Shaping a minibinder against a LytTR family regulator

Our target is a LytTR family transcriptional regulator from Periweissella cryptocerci, with this sequence: MTALLRQKAKRAMQIEFKKDPALTEAEVAVDVRAQVETADTDRLMTYIGAFQTQNKVLLVNDRKRKVLVQVPEDEIISIEVQKDFITIVTKQNMYEERERLYKVLESLSPDKFIQVAKASVINLEYLKQIEVTRMGTTIAVLVNNQEVVVTRTYYKALKQRMGA

We start from an 80-residue minibinder, with this sequence: GDYVLAKVDFENNTVEFKLDEEFLKKLAKAFGDVSLEDVKEEMEYYAKLIRNAKSKKEFFEYVSQLLEFIANFSEEIEEQ

Predicted complex (target, then binder):
């Protein structure tokens, strides 16, 4: 046991499943154990928290259809502001909602979505290409061929996220 | 529309440049009248780094260097 535990510590992370009859069928508990809390363990706990709801949904008050729609987070390609409403673009549909972009962004998984302009949020899983024009404009090209300008204010954050 | 100078493809980890002779001349002038061949070599250097990156971290670092190179060039042209 001791030699095996020492060997597992050399591999950076030990993962073990334990049955816990005190939990309900819907619950999962995760213990992150380390000698001290660091930026790395904080990032790990954030990542684990975002994973717990793999089918996270955004509840959208669709102004065109005047109904509430459950939009799976993993279907969302981009969200853009247009005057008084946001446009939520998915693989199959497009929804319009009277809501502020920052409130929607707060409800989304931060490891999947990033703001690339004052009025634009993209899902990094659907980023196909970055194009740079002769005039120095950076354009994110998404899998649906939508083009989103990445402004200089937000470019550094995008670069940092692509490197993680 | 605007002329696409560089395209970075994240599905294939590739970079493509669309350069014509007129644009290469402007690049060479912007960097202090270096030769067209030197500019081509610099662009191919970045392409080689990106193509041979050993990790996603290296890939994005080299892409970042390329994007900064192009951005500095665009500012130089505007100052003309």
């Amino acid at each position: 046991m001791t030699a095996l535990l020492r060997q597992k510590a050399k591999r950076a992370m030990q993962i073990e499943f334990k049955k816990d009859p005190a939990l309900t069928e819907a619950e999962v508990a995760v213990d992150v154990r380390a000698q001290v809390e660091t930026a790395d363990t904080d990032r790990l706990m954030t990542y684990i928290g975002a994973f717990q709801t793999q089918n996270k949904v955004l509840l959208v008050n669709d102004r065109k259809r005047k109904v509430l729609v459950q939009v799976p987070e993993d279907e969302i390609i981009s969200i853009e502001v247009q005057k008084d409403f946001i446009t939520i673009v998915t693989k199959q549909n497009m929804y319009e909602e009277r809501e502020r972009l920052y409130k929607v962004l707060e409800s989304l998984s931060p490891d999947k979505f990033i703001q690339v302009a004052k009025a634009s949020v993209i899902n990094l899983e659907y980023l196909k290409q970055i194009e740079v024009t002769r005039m120095g404009t950076t354009i994110a090209v998404l899998v649906n061929n939508q083009e989103v300008v990445v402004t200089r204010t937000y470019y550094k954050a995008l670069k940092q996220r692509m490197g993680a | 529309g605007d002329y696409v100078l560089a395209k970075v493809d994240f599905e294939n980890n590739t970079v493509e440049f669309k350069l014509d002779e007129e644009f290469l001349k402007k690049l060479a002038k912007a960097f202090g009248d270096v030769s067209l061949e030197d500019v081509k070599e610099e662009m191919e250097y970045y392409a080689k780094l990106i193509r041979n990156a050993k990790s996603k971290k290296e890939f994005f670092e080299y892409v970042s260097q390329l994007l900064e190179f192009i951005a500095n060039f665009s500012e130089e042209i505007e100052e003309q």

The site on the target has two main parts. One is a stretch of strand and loop from Lys128 to Thr138, where hydrophobic Ile130 and Val132 sit among Gln129, Glu131 and Arg134. The other is a helical surface carrying Tyr155, Met162 and the positively charged Arg152, Lys156 and Lys159.

Every structure here is computed, and every verdict on binding comes from a prediction, not a measurement. Each mutant is made from the best design so far, which we will call the incumbent, and is compared with it.

We begin in the binder's second helix. Against the starting design, Glu42Lys is predicted to leave binding about the same. The replacement reverses a charge, but neither version can be placed on the target reliably, so we have no contacts to interpret. The starting design remains the incumbent.

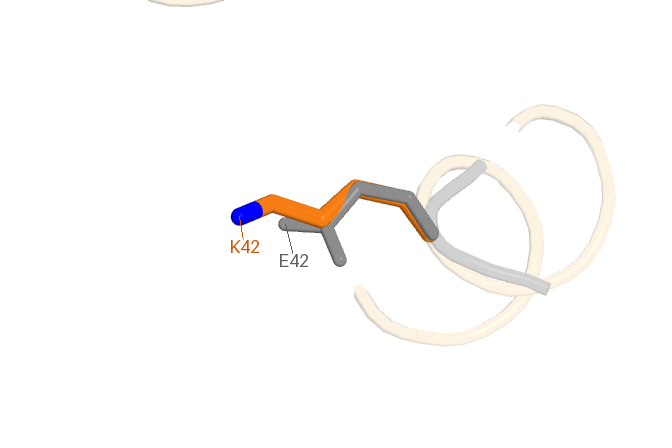
Glu42Lys, with the old binder laid onto the new pose, the old side chain gray and the new one orange; target residues, blue in close-ups, are too distant to be drawn here. Dashes in these pictures mark polar contacts in a single prediction; the text goes by what most predictions agree on, which may be fewer bonds.

With Phe60Leu in place, in the binder's third helix, predicted binding stays level. An aromatic ring gives way to a smaller hydrophobic group, and the binder's position on the target is as uncertain as before. We keep the phenylalanine.

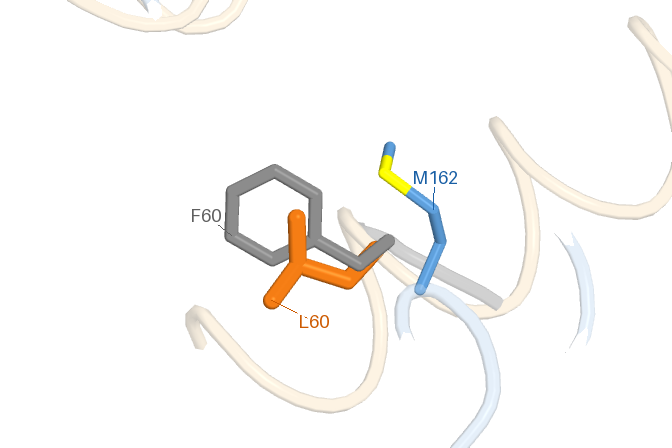
Phe60Leu, with the old binder laid onto the new pose and target Met162 drawn.

With Leu67Tyr, further along that helix, the binder is expected to bind less avidly. Tyrosine is bulkier and more polar than leucine, but without a trustworthy arrangement for either version, we cannot say which property matters. Leucine stays.

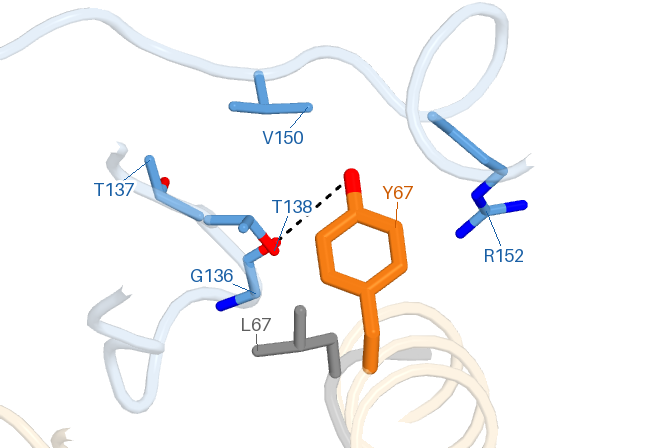
Leu67Tyr, with the old binder laid onto the new pose, beside target Gly136, Thr137, Thr138, Val150 and Arg152.

The Leu5Glu mutant shows poorer predicted binding. It puts a negative charge in place of a hydrophobic side chain in the binder's first strand. Again there are no dependable contacts to explain the result, and the replacement is dropped.

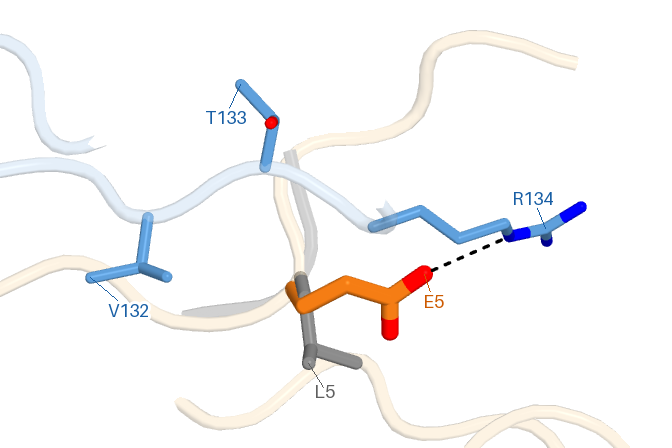
Leu5Glu, with target Val132, Thr133 and Arg134.

Carrying Lys7Arg + Phe60Arg, the binder is predicted to bind far better than the incumbent. Where its placement was uncertain, it now has a well-defined seat. In the first strand, binder Arg7 lies against target Gln129 and Glu131 and forms a salt bridge with the glutamate. In the third helix, binder Arg60 rests against target Met162. Arginine offers both a long stem to lean on neighbours and a broad charged tip, and it seems likely that reaching both parts of the site helps to settle the binder. The replacements arrive together, so we cannot divide the credit. Both go into the new incumbent.

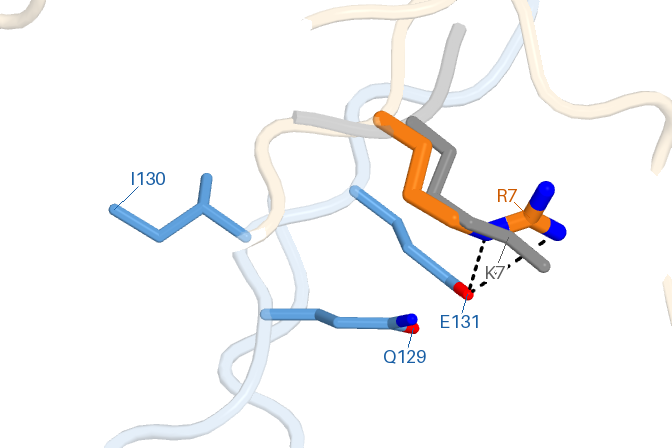
Lys7Arg, with target Gln129, Ile130 and Glu131.

Against this incumbent, Val4Ile is predicted to leave binding essentially unchanged. In the loop leading into the binder's first strand, either side chain touches target Glu131. Nearby, binder Asp2 gains a hydrogen bond from its backbone to target Arg134, but loses its hydrogen bond to target Thr133 and its packing against Thr133 and Met135. The extra carbon brings no evident benefit, and valine stays.

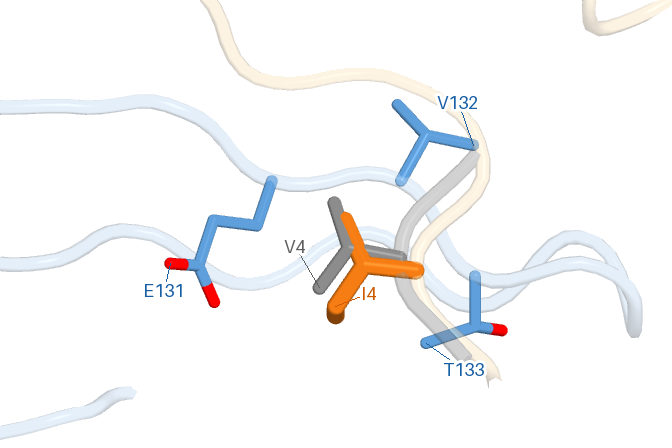
Val4Ile, with target Glu131, Val132 and Thr133.

With Ala6Leu in place, modelled binding rises. The alanine, in the binder's first strand, already hydrogen bonds to target Val132, backbone to backbone, as paired strands do. Leucine keeps that bond and also reaches far enough to pack against the valine. The likely gain is hydrophobic contact added to an existing strand pairing. We carry Leu6 forward.

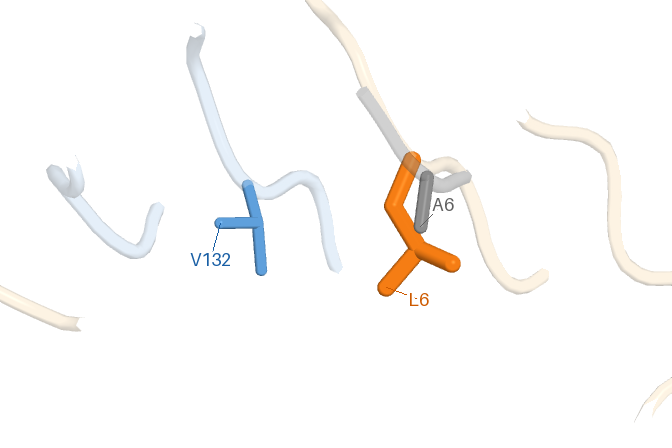
Ala6Leu, with target Val132.

With Val8Ile, the prediction is that the binder holds the target more avidly. We are two residues along, on the same face of the strand. The backbone hydrogen bond with target Ile130 persists, and the longer side chain now nestles against that isoleucine. The same added carbon made no difference at binder position 4; here it apparently finds a hydrophobic partner. Ile8 joins the incumbent.

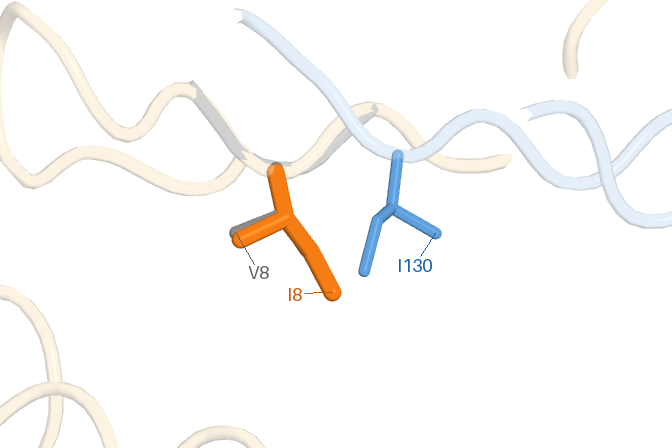
Val8Ile, with target Ile130.

The Arg7Lys + Phe10Lys mutant shows poorer computed binding. Binder Lys7 still lies against target Gln129 and Glu131, but lacks the arginine's hydrogen bond to the first and salt bridge to the second. Binder Phe10, in the loop just after the strand, sits among target Leu127, Lys128, Gln129, Ile130 and Met162. Lysine there gives up that packing, keeps the backbone bond with target Lys128, and hydrogen bonds to the target backbone at Leu124 and Glu125. Elsewhere, binder Asp2 and Ser74 lose hydrogen bonds to the target. The new polar contacts seem a poor trade, though either replacement could be responsible. Neither is kept.

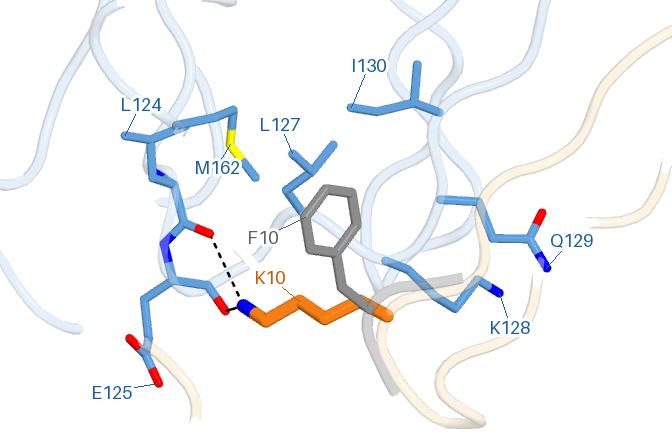
Phe10Lys, with target Leu124, Glu125, Leu127, Lys128, Gln129, Ile130 and Met162.

Carrying Tyr3Asn + Leu5Ile, the binder is expected to bind much like the incumbent. In the opening loop, binder Asn3 keeps the backbone hydrogen bond with target Arg134 but loses the tyrosine's packing against it. In the strand, binder Ile5 does what leucine did, pairing with target Val132 and touching Thr133 and Arg134. Binder Asp2 also loses some of its hold on target Thr133 and Arg134. Perhaps the preserved backbone pairing matters more than these losses. The incumbent stands.

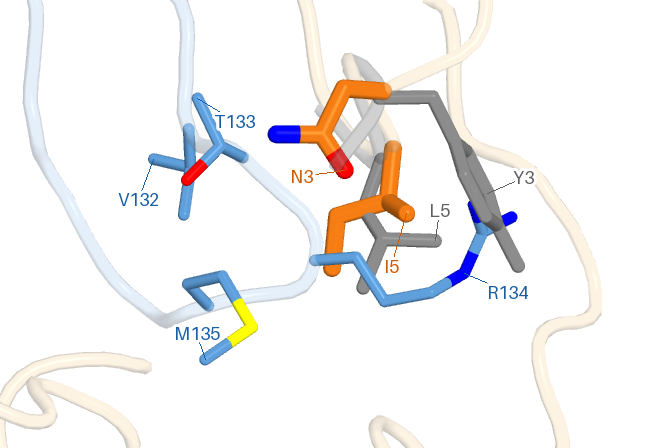
Tyr3Asn + Leu5Ile, with target Val132, Thr133, Arg134 and Met135.

Against the incumbent, Ala71Glu + Ser74Ile is predicted to make a better binder. Both positions are in the third helix. Binder Glu71 stays against target Tyr155, as alanine did, and adds a salt bridge to target Lys159, while binder Glu68 loses its own bridge to that lysine. Binder Ile74 exchanges the serine's hydrogen bond to target Thr138 for contact with target Val132 and Tyr155, spanning the two parts of the site. Since the salt bridge merely changes hands, the hydrophobic contact is a tempting explanation, but no mutant separates the replacements. We keep both.

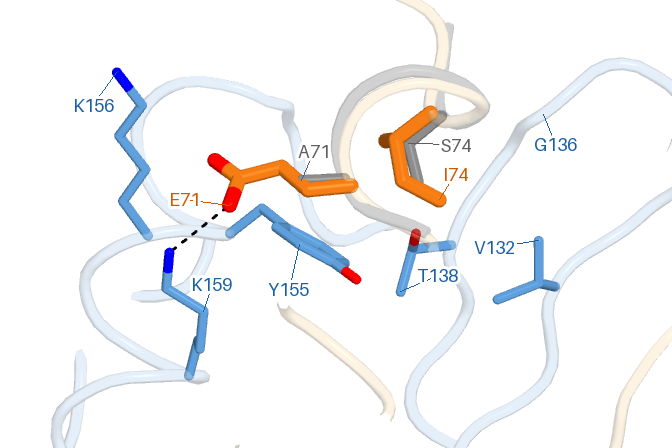
Ala71Glu + Ser74Ile, with target Val132, Gly136, Thr138, Tyr155, Lys156 and Lys159.

With Phe73Tyr in place, in the same helix, predicted binding rises. The phenylalanine touches target Val132, Arg134 and Gly136. Tyrosine retains only the contact with Arg134, but also hydrogen bonds to that residue's backbone. Around it, binder Ile70 meets target Val132 and binder Glu71 gains salt bridges to target Arg152 and Lys156, while binder Asp20 loses its bridge to target Arg134. The benefit may come from the new hydroxyl finding a partner, from the helix's added contacts, or from both. Tyr73 is carried forward.

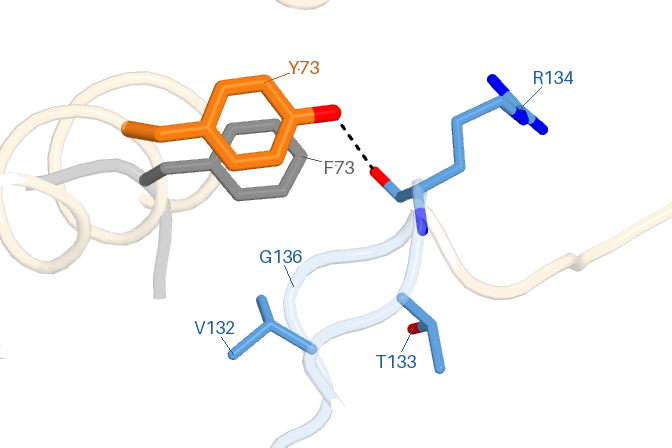
Phe73Tyr, with target Val132, Thr133, Arg134 and Gly136.

With Val63Ile + Glu78Arg, both in the third helix, the binder is expected to bind less avidly. Binder position 63 touches target Met162 with either side chain. At position 78, however, a salt bridge to target Arg152 becomes a close approach between positive charges. Binder Glu71 also loses its bridges to target Arg152 and Lys156, although it now leans against the latter. Repulsion is the plausible cause, but the isoleucine is not tested alone. We discard the pair.

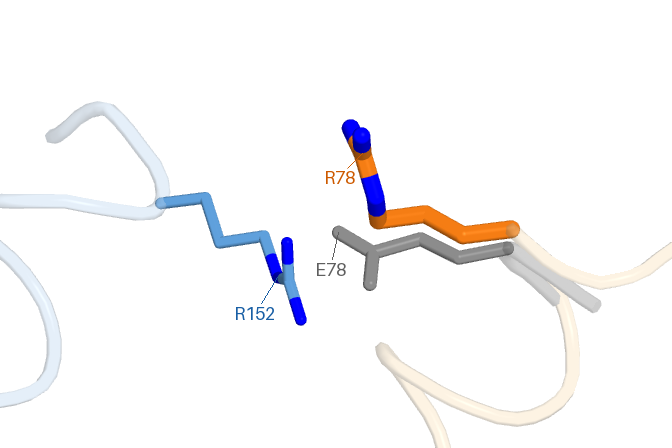
Glu78Arg, with target Arg152.

The Leu5Trp mutant shows poorer modelled binding. Tryptophan preserves the strand's backbone bond with target Val132 and its contacts with Thr133 and Arg134, and it adds packing against Val132 and a hydrogen bond to the backbone of Thr133. Binder Asp9 gains contact with target Gln129, and binder Asp20 and Phe23 with target Arg134. Meanwhile, binder Glu22 loses its salt bridge to that arginine, and binder Asp2 its hydrogen bonds to the target backbone at Arg134 and Met135. The large ring may disturb its neighbours, but these mixed changes do not clearly explain the result. Leucine stays.

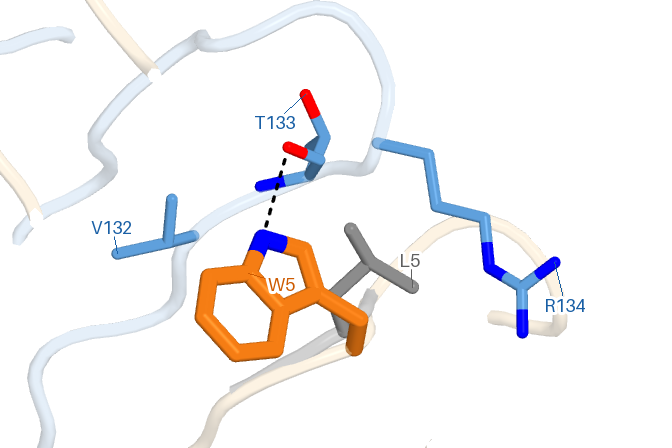
Leu5Trp, with target Val132, Thr133 and Arg134.

Carrying Asp9Thr, in the first strand, the binder is predicted to bind like the incumbent. Both side chains hydrogen bond to target Gln129. Threonine also rests against it, while binder Glu11 loses contact with target Lys128. The exchange appears to be an even one, and we keep aspartate.

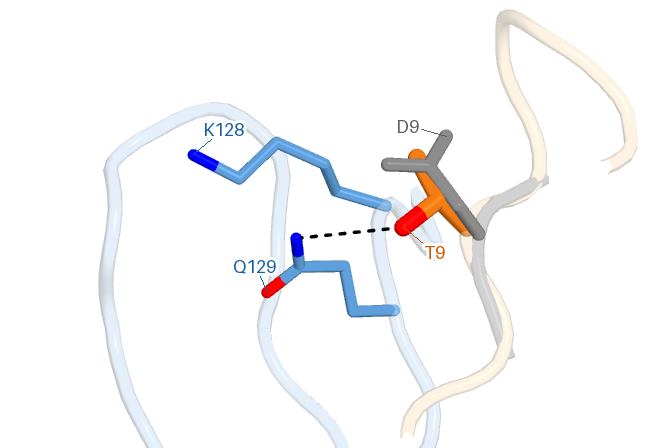
Asp9Thr, with target Lys128 and Gln129.

The best design overall therefore carries Ala6Leu + Lys7Arg + Val8Ile + Phe60Arg + Ala71Glu + Phe73Tyr + Ser74Ile. It is predicted to bind far better than the start, through a confidently modelled interface, and this is its sequence: GDYVLLRIDFENNTVEFKLDEEFLKKLAKAFGDVSLEDVKEEMEYYAKLIRNAKSKKEFREYVSQLLEFIENYIEEIEEQ

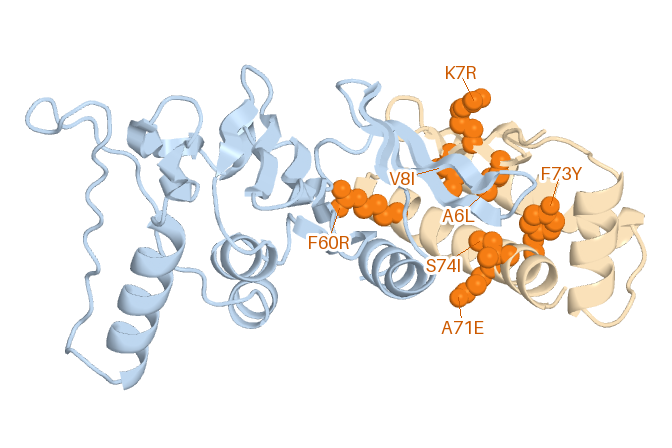
The whole final complex, with the target pale blue, the binder pale orange and the side chains that differ from the start shown as orange spheres.

So what does this target want from a binder? First, the predictions favor backbone pairing along target Lys128 to Arg134, with hydrophobic side chains long enough to reach their partners: binder Leu6 for target Val132, and binder Ile8 for target Ile130. They also favor keeping the combination of binder Arg7, bridging to target Glu131, and binder Phe10, whose ring lies between the target's strand and Met162.

Second, they favor a helix that matches both the hydrophobic surface and the charges around it. Binder Leu67 and Ile74 link the target's strand to its Tyr155, and binder Tyr73 offers a hydrogen bond to the backbone of target Arg134. Binder glutamates 71, 75 and 78 face the target's positive patch of Arg152, Lys156 and Lys159, while binder Arg60 touches target Met162 and, in the final design, bridges to target Glu125.

The modest replacements tried at binder positions 3, 4 and 9, and isoleucine at 5, appear tolerated but bring no predicted gain. The predictions argue against glutamate or tryptophan at position 5, against lysines at 7 and 10 together, and probably against a positive charge at 78, next to target Arg152. Tyrosine at binder position 67 is also disfavored, though it is tested only in the starting design, before the binder has a defined seat.